Substitutions in a minibinder against ribosomal protein uS4

The target is the bacterial small ribosomal subunit protein uS4.

Target sequence: MEKKSFDKKNSGNRSTSEQPSTAKRGAKKTSNYGRQLEEKQKVKDMYGMRERQFKRFFGIAIKRREGAPGENLLSLLERRLDNTLYRLKLATTRVQARQNIVHGHVLVNGQKVYSPSFLVSVNDLVALDPKVLEKKLFLENVVDKRLNMGIKVPEWLELDKKERRGRILRLPVRADIQAPIEEHLIVELYSK

Starting binder sequence: GPSDEIENASADQFVDVMEDIAETMVLEGKMTKEEAKKLNFLEAYKSGEGKKLFRKLPKILSQ

Predicted complex (target, then binder):
Amino acid sequence: MEKKSFDKKNSGNRSTSEQPSTAKRGAKKTSNYGRQLEEKQKVKDMYGMRERQFKRFFGIAIKRREGAPGENLLSLLERRLDNTLYRLKLATTRVQARQNIVHGHVLVNGQKVYSPSFLVSVNDLVALDPKVLEKKLFLENVVDKRLNMGIKVPEWLELDKKERRGRILRLPVRADIQAPIEEHLIVELYSK
Amino acid sequence: GPSDEIENASADQFVDVMEDIAETMVLEGKMTKEEAKKLNFLEAYKSGEGKKLFRKLPKILSQ
Repeated sequence: MEKKSFDKKNSGNRSTSEQPSTAKRGAKKTSNYGRQLEEKQKVKDMYGMRERQFKRFFGIAIKRREGAPGENLLSLLERRLDNTLYRLKLATTRVQARQNIVHGHVLVNGQKVYSPSFLVSVNDLVALDPKVLEKKLFLENVVDKRLNMGIKVPEWLELDKKERRGRILRLPVRADIQAPIEEHLIVELYSK
Repeated sequence: GPSDEIENASADQFVDVMEDIAETMVLEGKMTKEEAKKLNFLEAYKSGEGKKLFRKLPKILSQ
């Protein structure tokens, strides 16, 4: 007996056994498409990206001759300046990182960069503008507390807490991205 | 200068950056979502007015 009051009421699986008596194999094919869409949306939400931006990075990832396309995509998204600033603990969220970048508060190799989508390269130096550091109350309460929390930065980055400056030691690889992402589903979605 | 990243940008890169700036302005209450939707960043790129728009929006945000 099926209850149709809400779609969510049937999400719970009793004893986790799926009945092999589903009416059609087409339902499994539709379920695969739904999984592909959900995985894409999960990654987009994680990095705070819109569809056009995401497709642009996907296009770059599939043009790489080396590596799996899904892993290349995640590596590119991890290299974004807004994400890098967040990983360095120089921002509390990727949204805050993006705001600081857009306001011109972030320097890459001594020059202001206004693009959250800027892709960092090996040996780049990422820092906050000294004028932002002079805004005493905000920086003393937000950035310094994160730097003093003892959370380690990823191995592909190096943080100078004193100078509030990060350096890109190497490009990130899939193993650096600890999220449970089935990136092959995204590749399958776009290959149709 | 600070616009070097835009001077060599493709149309897609330019639109991505401008959409991020506009989204930040909406988040901060400096622009409504309706006003942001009326901005045509691809048209600005094609017309050659993209650099002017790029300098204007970040400058407004800095105030």

Every structure and effect described here comes from computation rather than measurement.

1. How would you describe the predicted impact of changing binder Ile21 to Leu? Prediction: Negative, most likely. Both side chains pack against the target's Val102 from the binder's second helix. They are equally large and similarly hydrophobic, and the contacts do not explain the drop. The starting design remains the parent sequence.

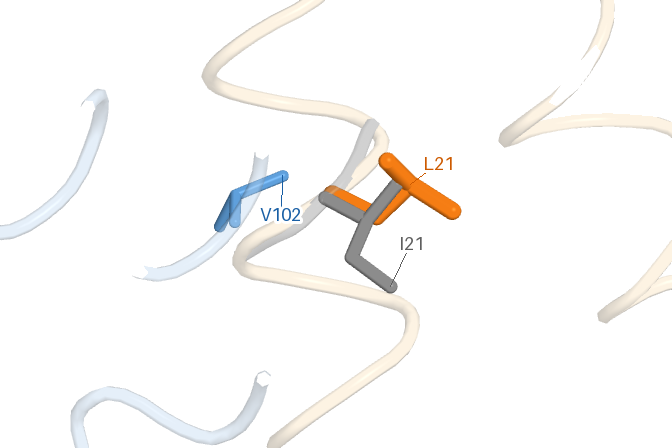
Ile21 to Leu beside target Val102, with the old side chain gray, the new one orange and target residues blue. Dashes in these pictures mark polar contacts in a single prediction; the text goes by what most predictions agree on, which may be fewer bonds.

2. Would swapping the parent sequence for the Asp20 to Trp mutant be expected to improve binding? Prediction: No, a large setback. In the second helix, Asp20 forms a salt bridge with the target's Arg50, hydrogen bonds to its Gln53 and rests against its Pro116. The mutant has no reliable modelled position on the target, perhaps because a bulky, neutral ring cannot replace a compact carboxylate.

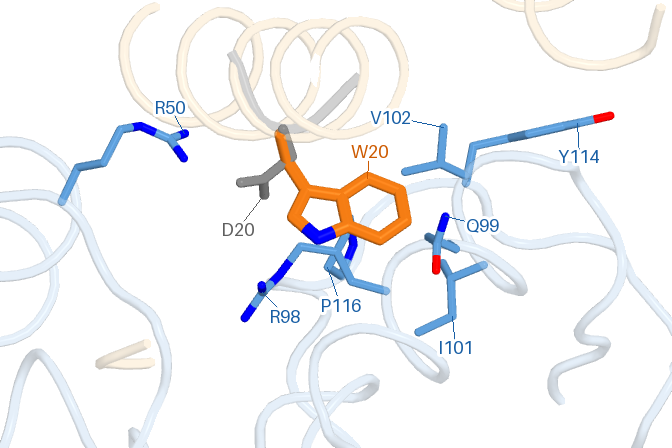
Asp20 to Trp, overlaid on the parent's pose, near target Arg50, Val102 and Pro116.

3. Is the Asp20 to Gln mutant predicted to bind more tightly than the parent sequence? Prediction: No, far less tightly. Again, no dependable binding arrangement emerges. Gln can hydrogen bond and is much smaller than Trp, but neither can form a salt bridge with the target's Arg50. That shared deficit suggests the negative charge matters here.

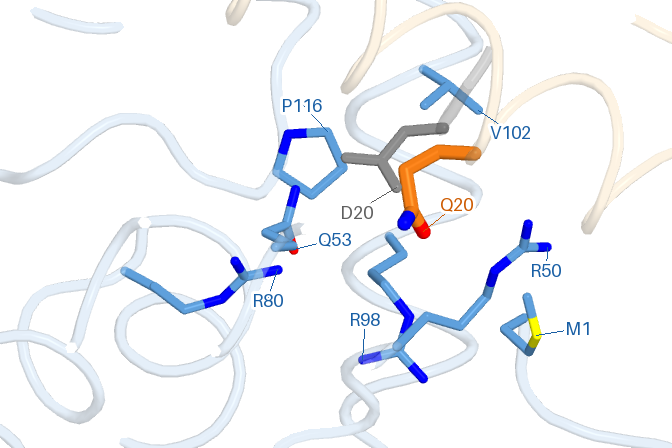
Asp20 to Gln near target Arg50, Gln53 and Pro116.

4. Is predicted binding diminished in the mutant combining Glu5 to Phe, Gln13 to Glu and Val17 to Met? Prediction: No; it is enhanced. In the first helix, Glu5 lay against the target's Val113 and hydrogen bonded to the backbone of its Tyr114 and Ser115, whereas Phe5 simply packs against Ser115. In the second helix, position 13 only grazes target Arg56 either way, while Met17 keeps valine's contact with Ser115 and also reaches Tyr114. More nonpolar coverage of this target loop may help, but no single substitution can be credited. All three enter the parent sequence.

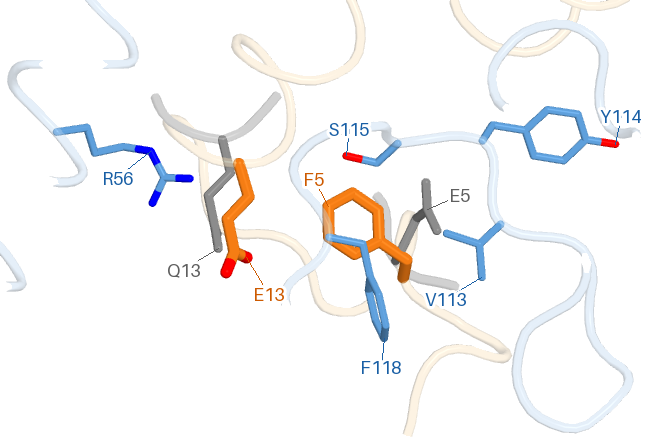
Glu5 to Phe and Gln13 to Glu, with target Arg56, Val113, Tyr114 and Ser115.

5. What impact is Val15 to Gln expected to have on binding? Prediction: Negligible, most likely. Either side chain lies against the target's Arg52 from the second helix, so this contact seems to tolerate a polar residue. The binder's Asp20 gains a salt bridge with target Arg80, without apparent benefit. Val15 stays.

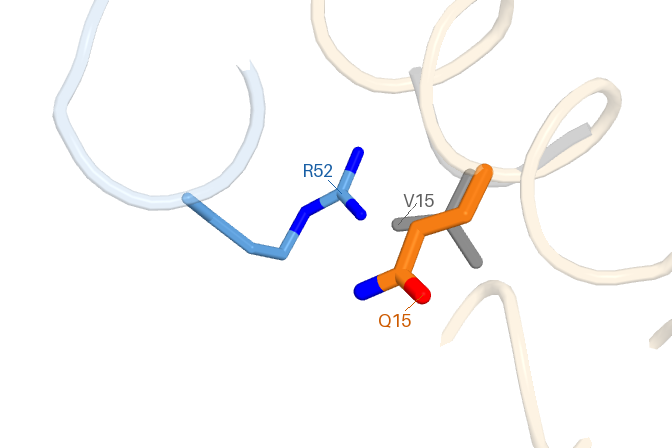
Val15 to Gln beside target Arg52.

6. Would replacing the parent sequence with the Glu23 to His mutant improve predicted binding? Prediction: No, a setback. Glu23, in the second helix, forms salt bridges with the target's Arg50 and Arg98, while His only brushes Arg50. Binder Asp16 and Leu27 also stop packing against target Gln53 and Gln99, respectively. A mostly neutral histidine is probably a poor replacement for an acid facing arginines.

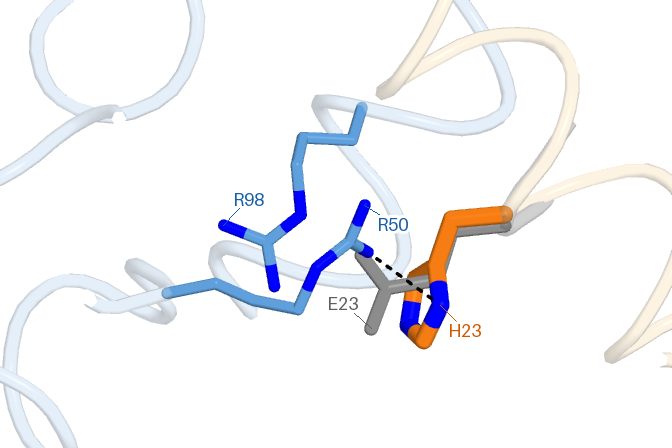
Glu23 to His with target Arg50 and Arg98.

7. Is the Ala9 to Met mutant expected to hold the target more tightly than the parent sequence does? Prediction: Yes, more tightly. Ala9 sits in a binder loop and makes no lasting target contact, and even Met only grazes the target's Ser115. However, binder Phe5 shifts from Ser115 to target Tyr114, while binder Leu27 loses touch with target Gln99. The benefit may be indirect, arising from the new contact between aromatic residues. Met9 is carried forward.

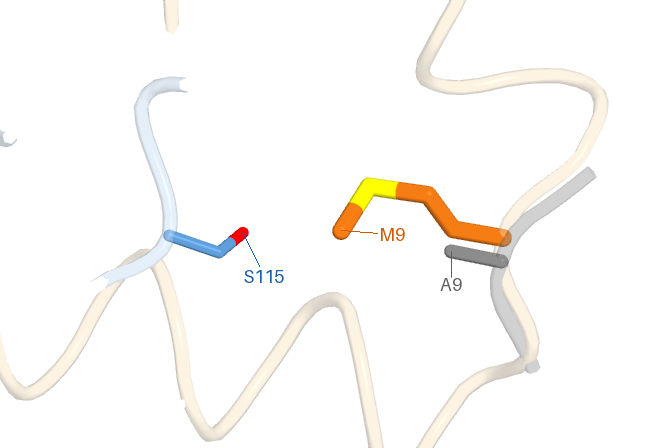
Ala9 to Met near target Ser115.

8. Does Asp16 to Ala diminish predicted binding? Prediction: Yes, severely. From the second helix, Asp16 forms salt bridges with the target's Arg52 and Arg56, and meets its Gln53 through packing and a backbone hydrogen bond. The mutant cannot be placed on the target with confidence. Alanine suits a helix well, so the likelier problem is the loss of an acid that engages both arginines.

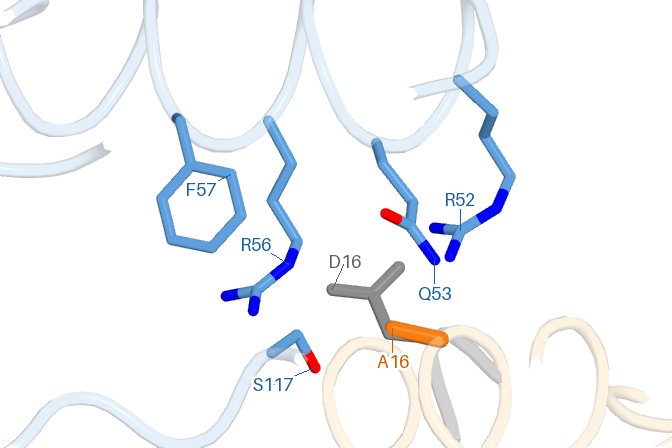
Asp16 to Ala, overlaid on the parent's pose, with target Arg52, Gln53 and Arg56.

9. How would you describe the computed effect of Pro58 to Arg on binding? Prediction: Positive, most likely. In the current parent, Pro58 in the fifth helix has no steady hold on the target. Arg packs against the target's Tyr114 and hydrogen bonds to the backbone of its Val102, and binder Leu27 regains target Gln99. A longer reach could explain the gain, as could removing a proline from a helix. Arg58 joins the parent sequence.

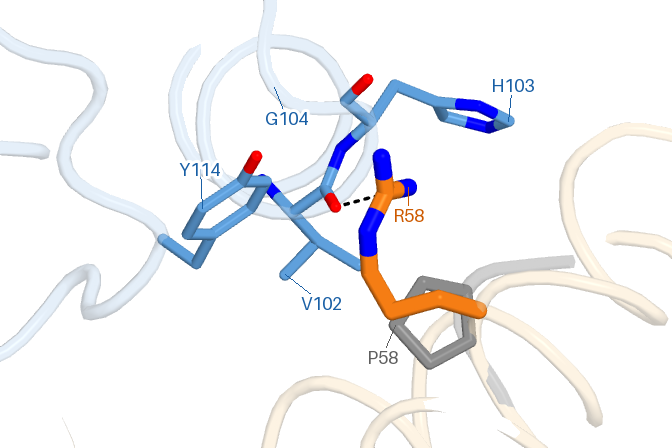
Pro58 to Arg with target Val102, His103, Gly104 and Tyr114.

10. Would a mutant carrying Glu28 to Asp, Arg58 to Tyr and Leu61 to Phe be a predicted improvement on the parent sequence? Prediction: No, a setback. Glu28, in the second helix, hydrogen bonds to the target's Gln99 and His103 and packs against the latter; the shorter Asp keeps only the bond to His103. In the fifth helix, Tyr58 still meets target Tyr114 but lacks the bond to the Val102 backbone, and Phe61 covers target Val102 and His103 as Leu did. Binder Leu27 also loses Gln99. Poorer contact with Gln99 may contribute, but the substitutions' effects cannot be separated.

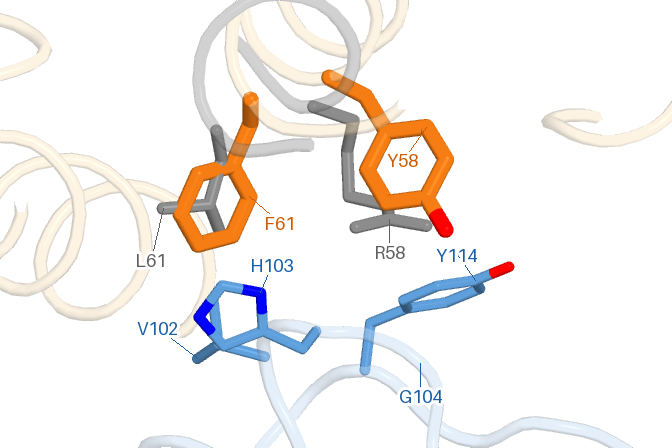
Arg58 to Tyr and Leu61 to Phe, with target Val102, His103 and Tyr114.

11. Is the Phe54 to Met mutant modelled to bind more tightly than the parent sequence? Prediction: No, less tightly. Met still packs against the target's Tyr114 from the fifth helix, but binder Phe5 no longer does. Binder Asp16 gains a backbone hydrogen bond to target Gln53, which does not appear to compensate. The rigid ring of Phe54 may organize the packing around Tyr114 better than a flexible chain can.

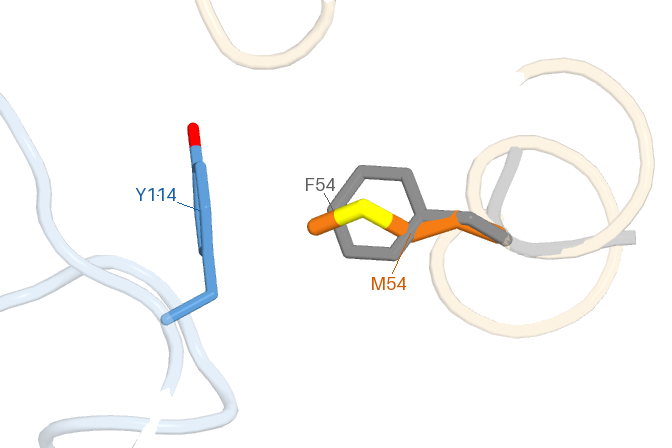
Phe54 to Met beside target Tyr114.

12. Is predicted binding diminished in the Phe54 to Lys mutant? Prediction: Yes, diminished. Lys also lies against the target's Tyr114, and binder Phe5 again loses its contact there. A neutral chain and a charged chain give the same pattern, which points to the missing ring as the likely cause. Phe54 stays.

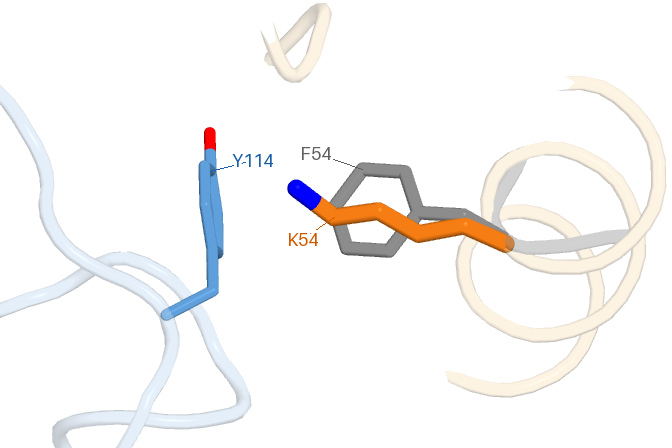
Phe54 to Lys beside target Tyr114.

13. What is the expected impact of combining Asp16 to Ser, Met17 to Asp and Glu28 to Asp? Prediction: Strongly negative, most likely. All three lie in the second helix. Ser16 hydrogen bonds to the target's Gln53 but gives up the salt bridges to its Arg52 and Arg56. Asp17 hydrogen bonds to target Ser115 and Ser117 but leaves Tyr114, as does binder Phe54. Asp28 retains only a hydrogen bond to target His103. Binder Glu13 now pairs with Arg56, yet the new polar contacts seem unable to offset the losses. Removing Asp16 is a plausible cause, given mutant 8, though it is not isolated here.

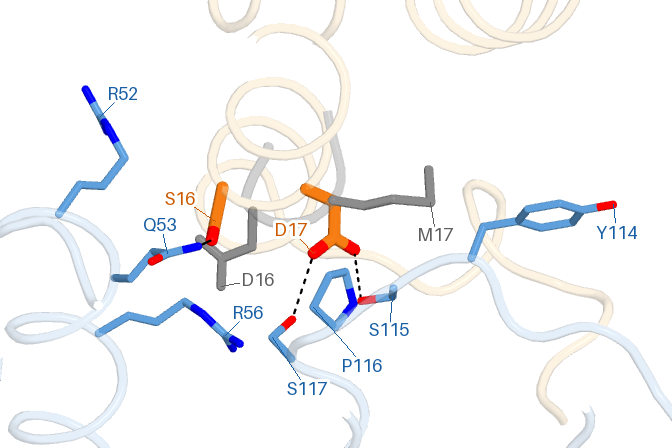
Asp16 to Ser and Met17 to Asp, with target Arg52, Gln53, Arg56, Tyr114, Ser115 and Ser117.

14. Would making the Ile21 to Leu substitution in the current parent sequence improve predicted binding? Prediction: No, it's a lateral change. Both residues pack against the target's Val102, just as in mutant 1, where the same substitution was unfavorable. Its effect may depend on the surrounding sequence, though the contacts do not show why. Ile21 is retained.

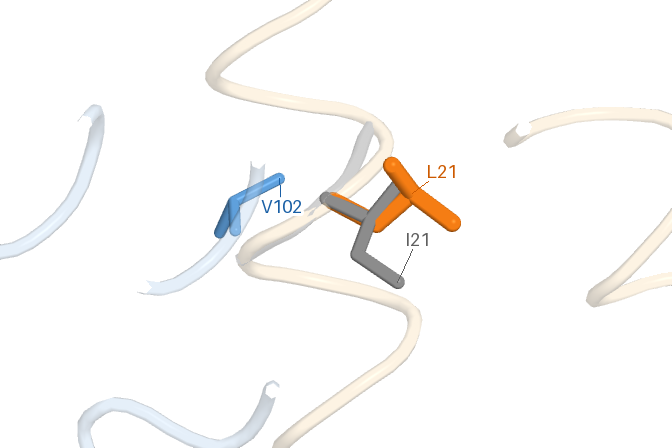
Ile21 to Leu beside target Val102.

15. Is the mutant with Asp16 to Ile, Glu28 to Arg and Phe54 to Pro predicted to bind more tightly than the parent sequence? Prediction: No, far less tightly. No trustworthy complex is obtained. Ile16 cannot form salt bridges with the target's Arg52 and Arg56. Arg28 reverses the charge facing its Gln99 and His103, and Pro54 removes a ring from beside its Tyr114 while possibly distorting the fifth helix. Any of these could contribute.

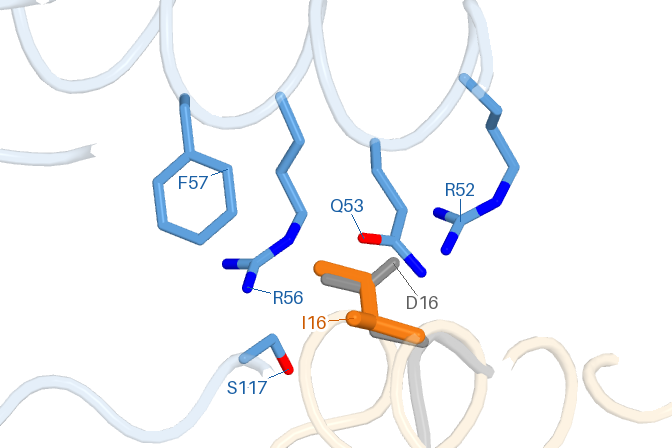
Asp16 to Ile, overlaid on the parent's pose, with target Arg52, Gln53 and Arg56.

16. Is predicted binding diminished by Asp12 to Lys, Leu27 to Glu and Glu28 to Asp together? Prediction: Yes, greatly. Along the second helix, Asp12 rested against the target's Arg56, whereas Lys finds no stable partner, possibly through charge repulsion. Glu27 trades packing on target Gln99 for a salt bridge with target Arg98, and Asp28 keeps Gln99 but loses target His103. Binder Val15 and Asp16 lose their contacts with target Arg52, Asp16 stops packing on target Gln53, and binder Asp20 picks up target Ser117. This suggests that the helix has shifted, though no one substitution can be blamed.

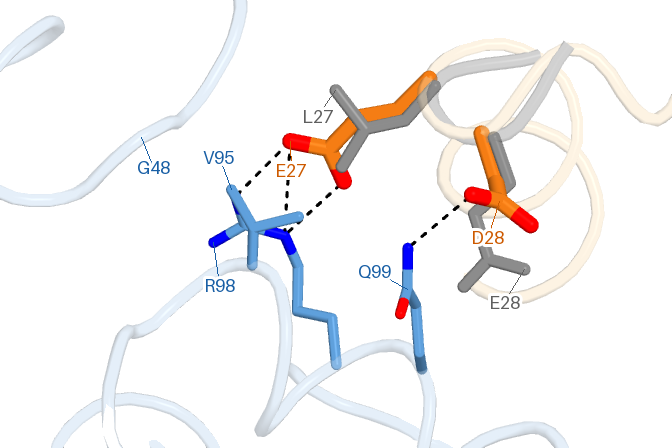
Leu27 to Glu and Glu28 to Asp, with the parent overlaid on the mutant's pose, near target Val95, Arg98 and Gln99.

17. How would you describe the predicted impact of Arg58 to Leu? Prediction: Negligible, most likely. Leu keeps the packing against the target's Tyr114 but cannot make arginine's hydrogen bond to the backbone of target Val102. That bond and the positive charge therefore seem dispensable, and the earlier gain more plausibly came from reaching Tyr114 or replacing proline. Arg58 stays.

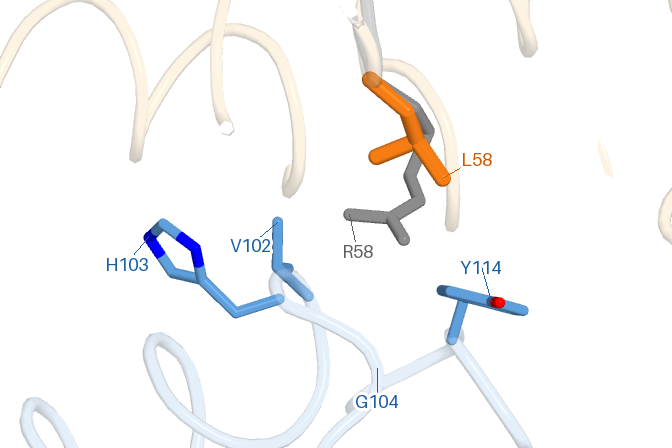
Arg58 to Leu with target Val102, His103, Gly104 and Tyr114.

The best design overall is mutant 9, which carries Glu5 to Phe, Ala9 to Met, Gln13 to Glu, Val17 to Met and Pro58 to Arg. Its interface is modelled with confidence, and it is predicted to bind far better than the starting design.

Final binder sequence: GPSDFIENMSADEFVDMMEDIAETMVLEGKMTKEEAKKLNFLEAYKSGEGKKLFRKLRKILSQ

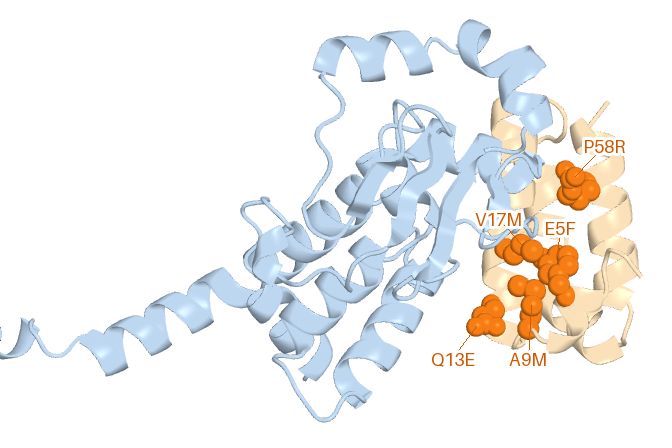
The whole final complex, with the target pale blue, the binder pale orange and the side chains that differ from the start as orange spheres.

The predictions favor a binder whose second helix presents acids to the target's Arg50, Arg52 and Arg56. Binder Asp16 and Asp20 appear most critical, with support from Glu23. Glu19 also forms salt bridges there but was never varied.

Around the target's Tyr114, the predictions favor nonpolar packing from binder Phe5, Met17 and Phe54, with Met9 nearby and either Arg or Leu at position 58. Beside the target's Gln99, Val102 and His103, the preferred design keeps hydrophobic Ile21, Leu27 and Leu61, along with Thr24 and the hydrogen-bonding Glu28, although of these only Ile21 was varied alone. Binder position 15 accepts Val or Gln.

The predictions argue against neutral residues at binder positions 16, 20 and 23, and against a flexible chain in place of Phe54. Shortening Glu28 to Asp also deserves caution, since every mutant containing it fared worse, though always alongside other substitutions.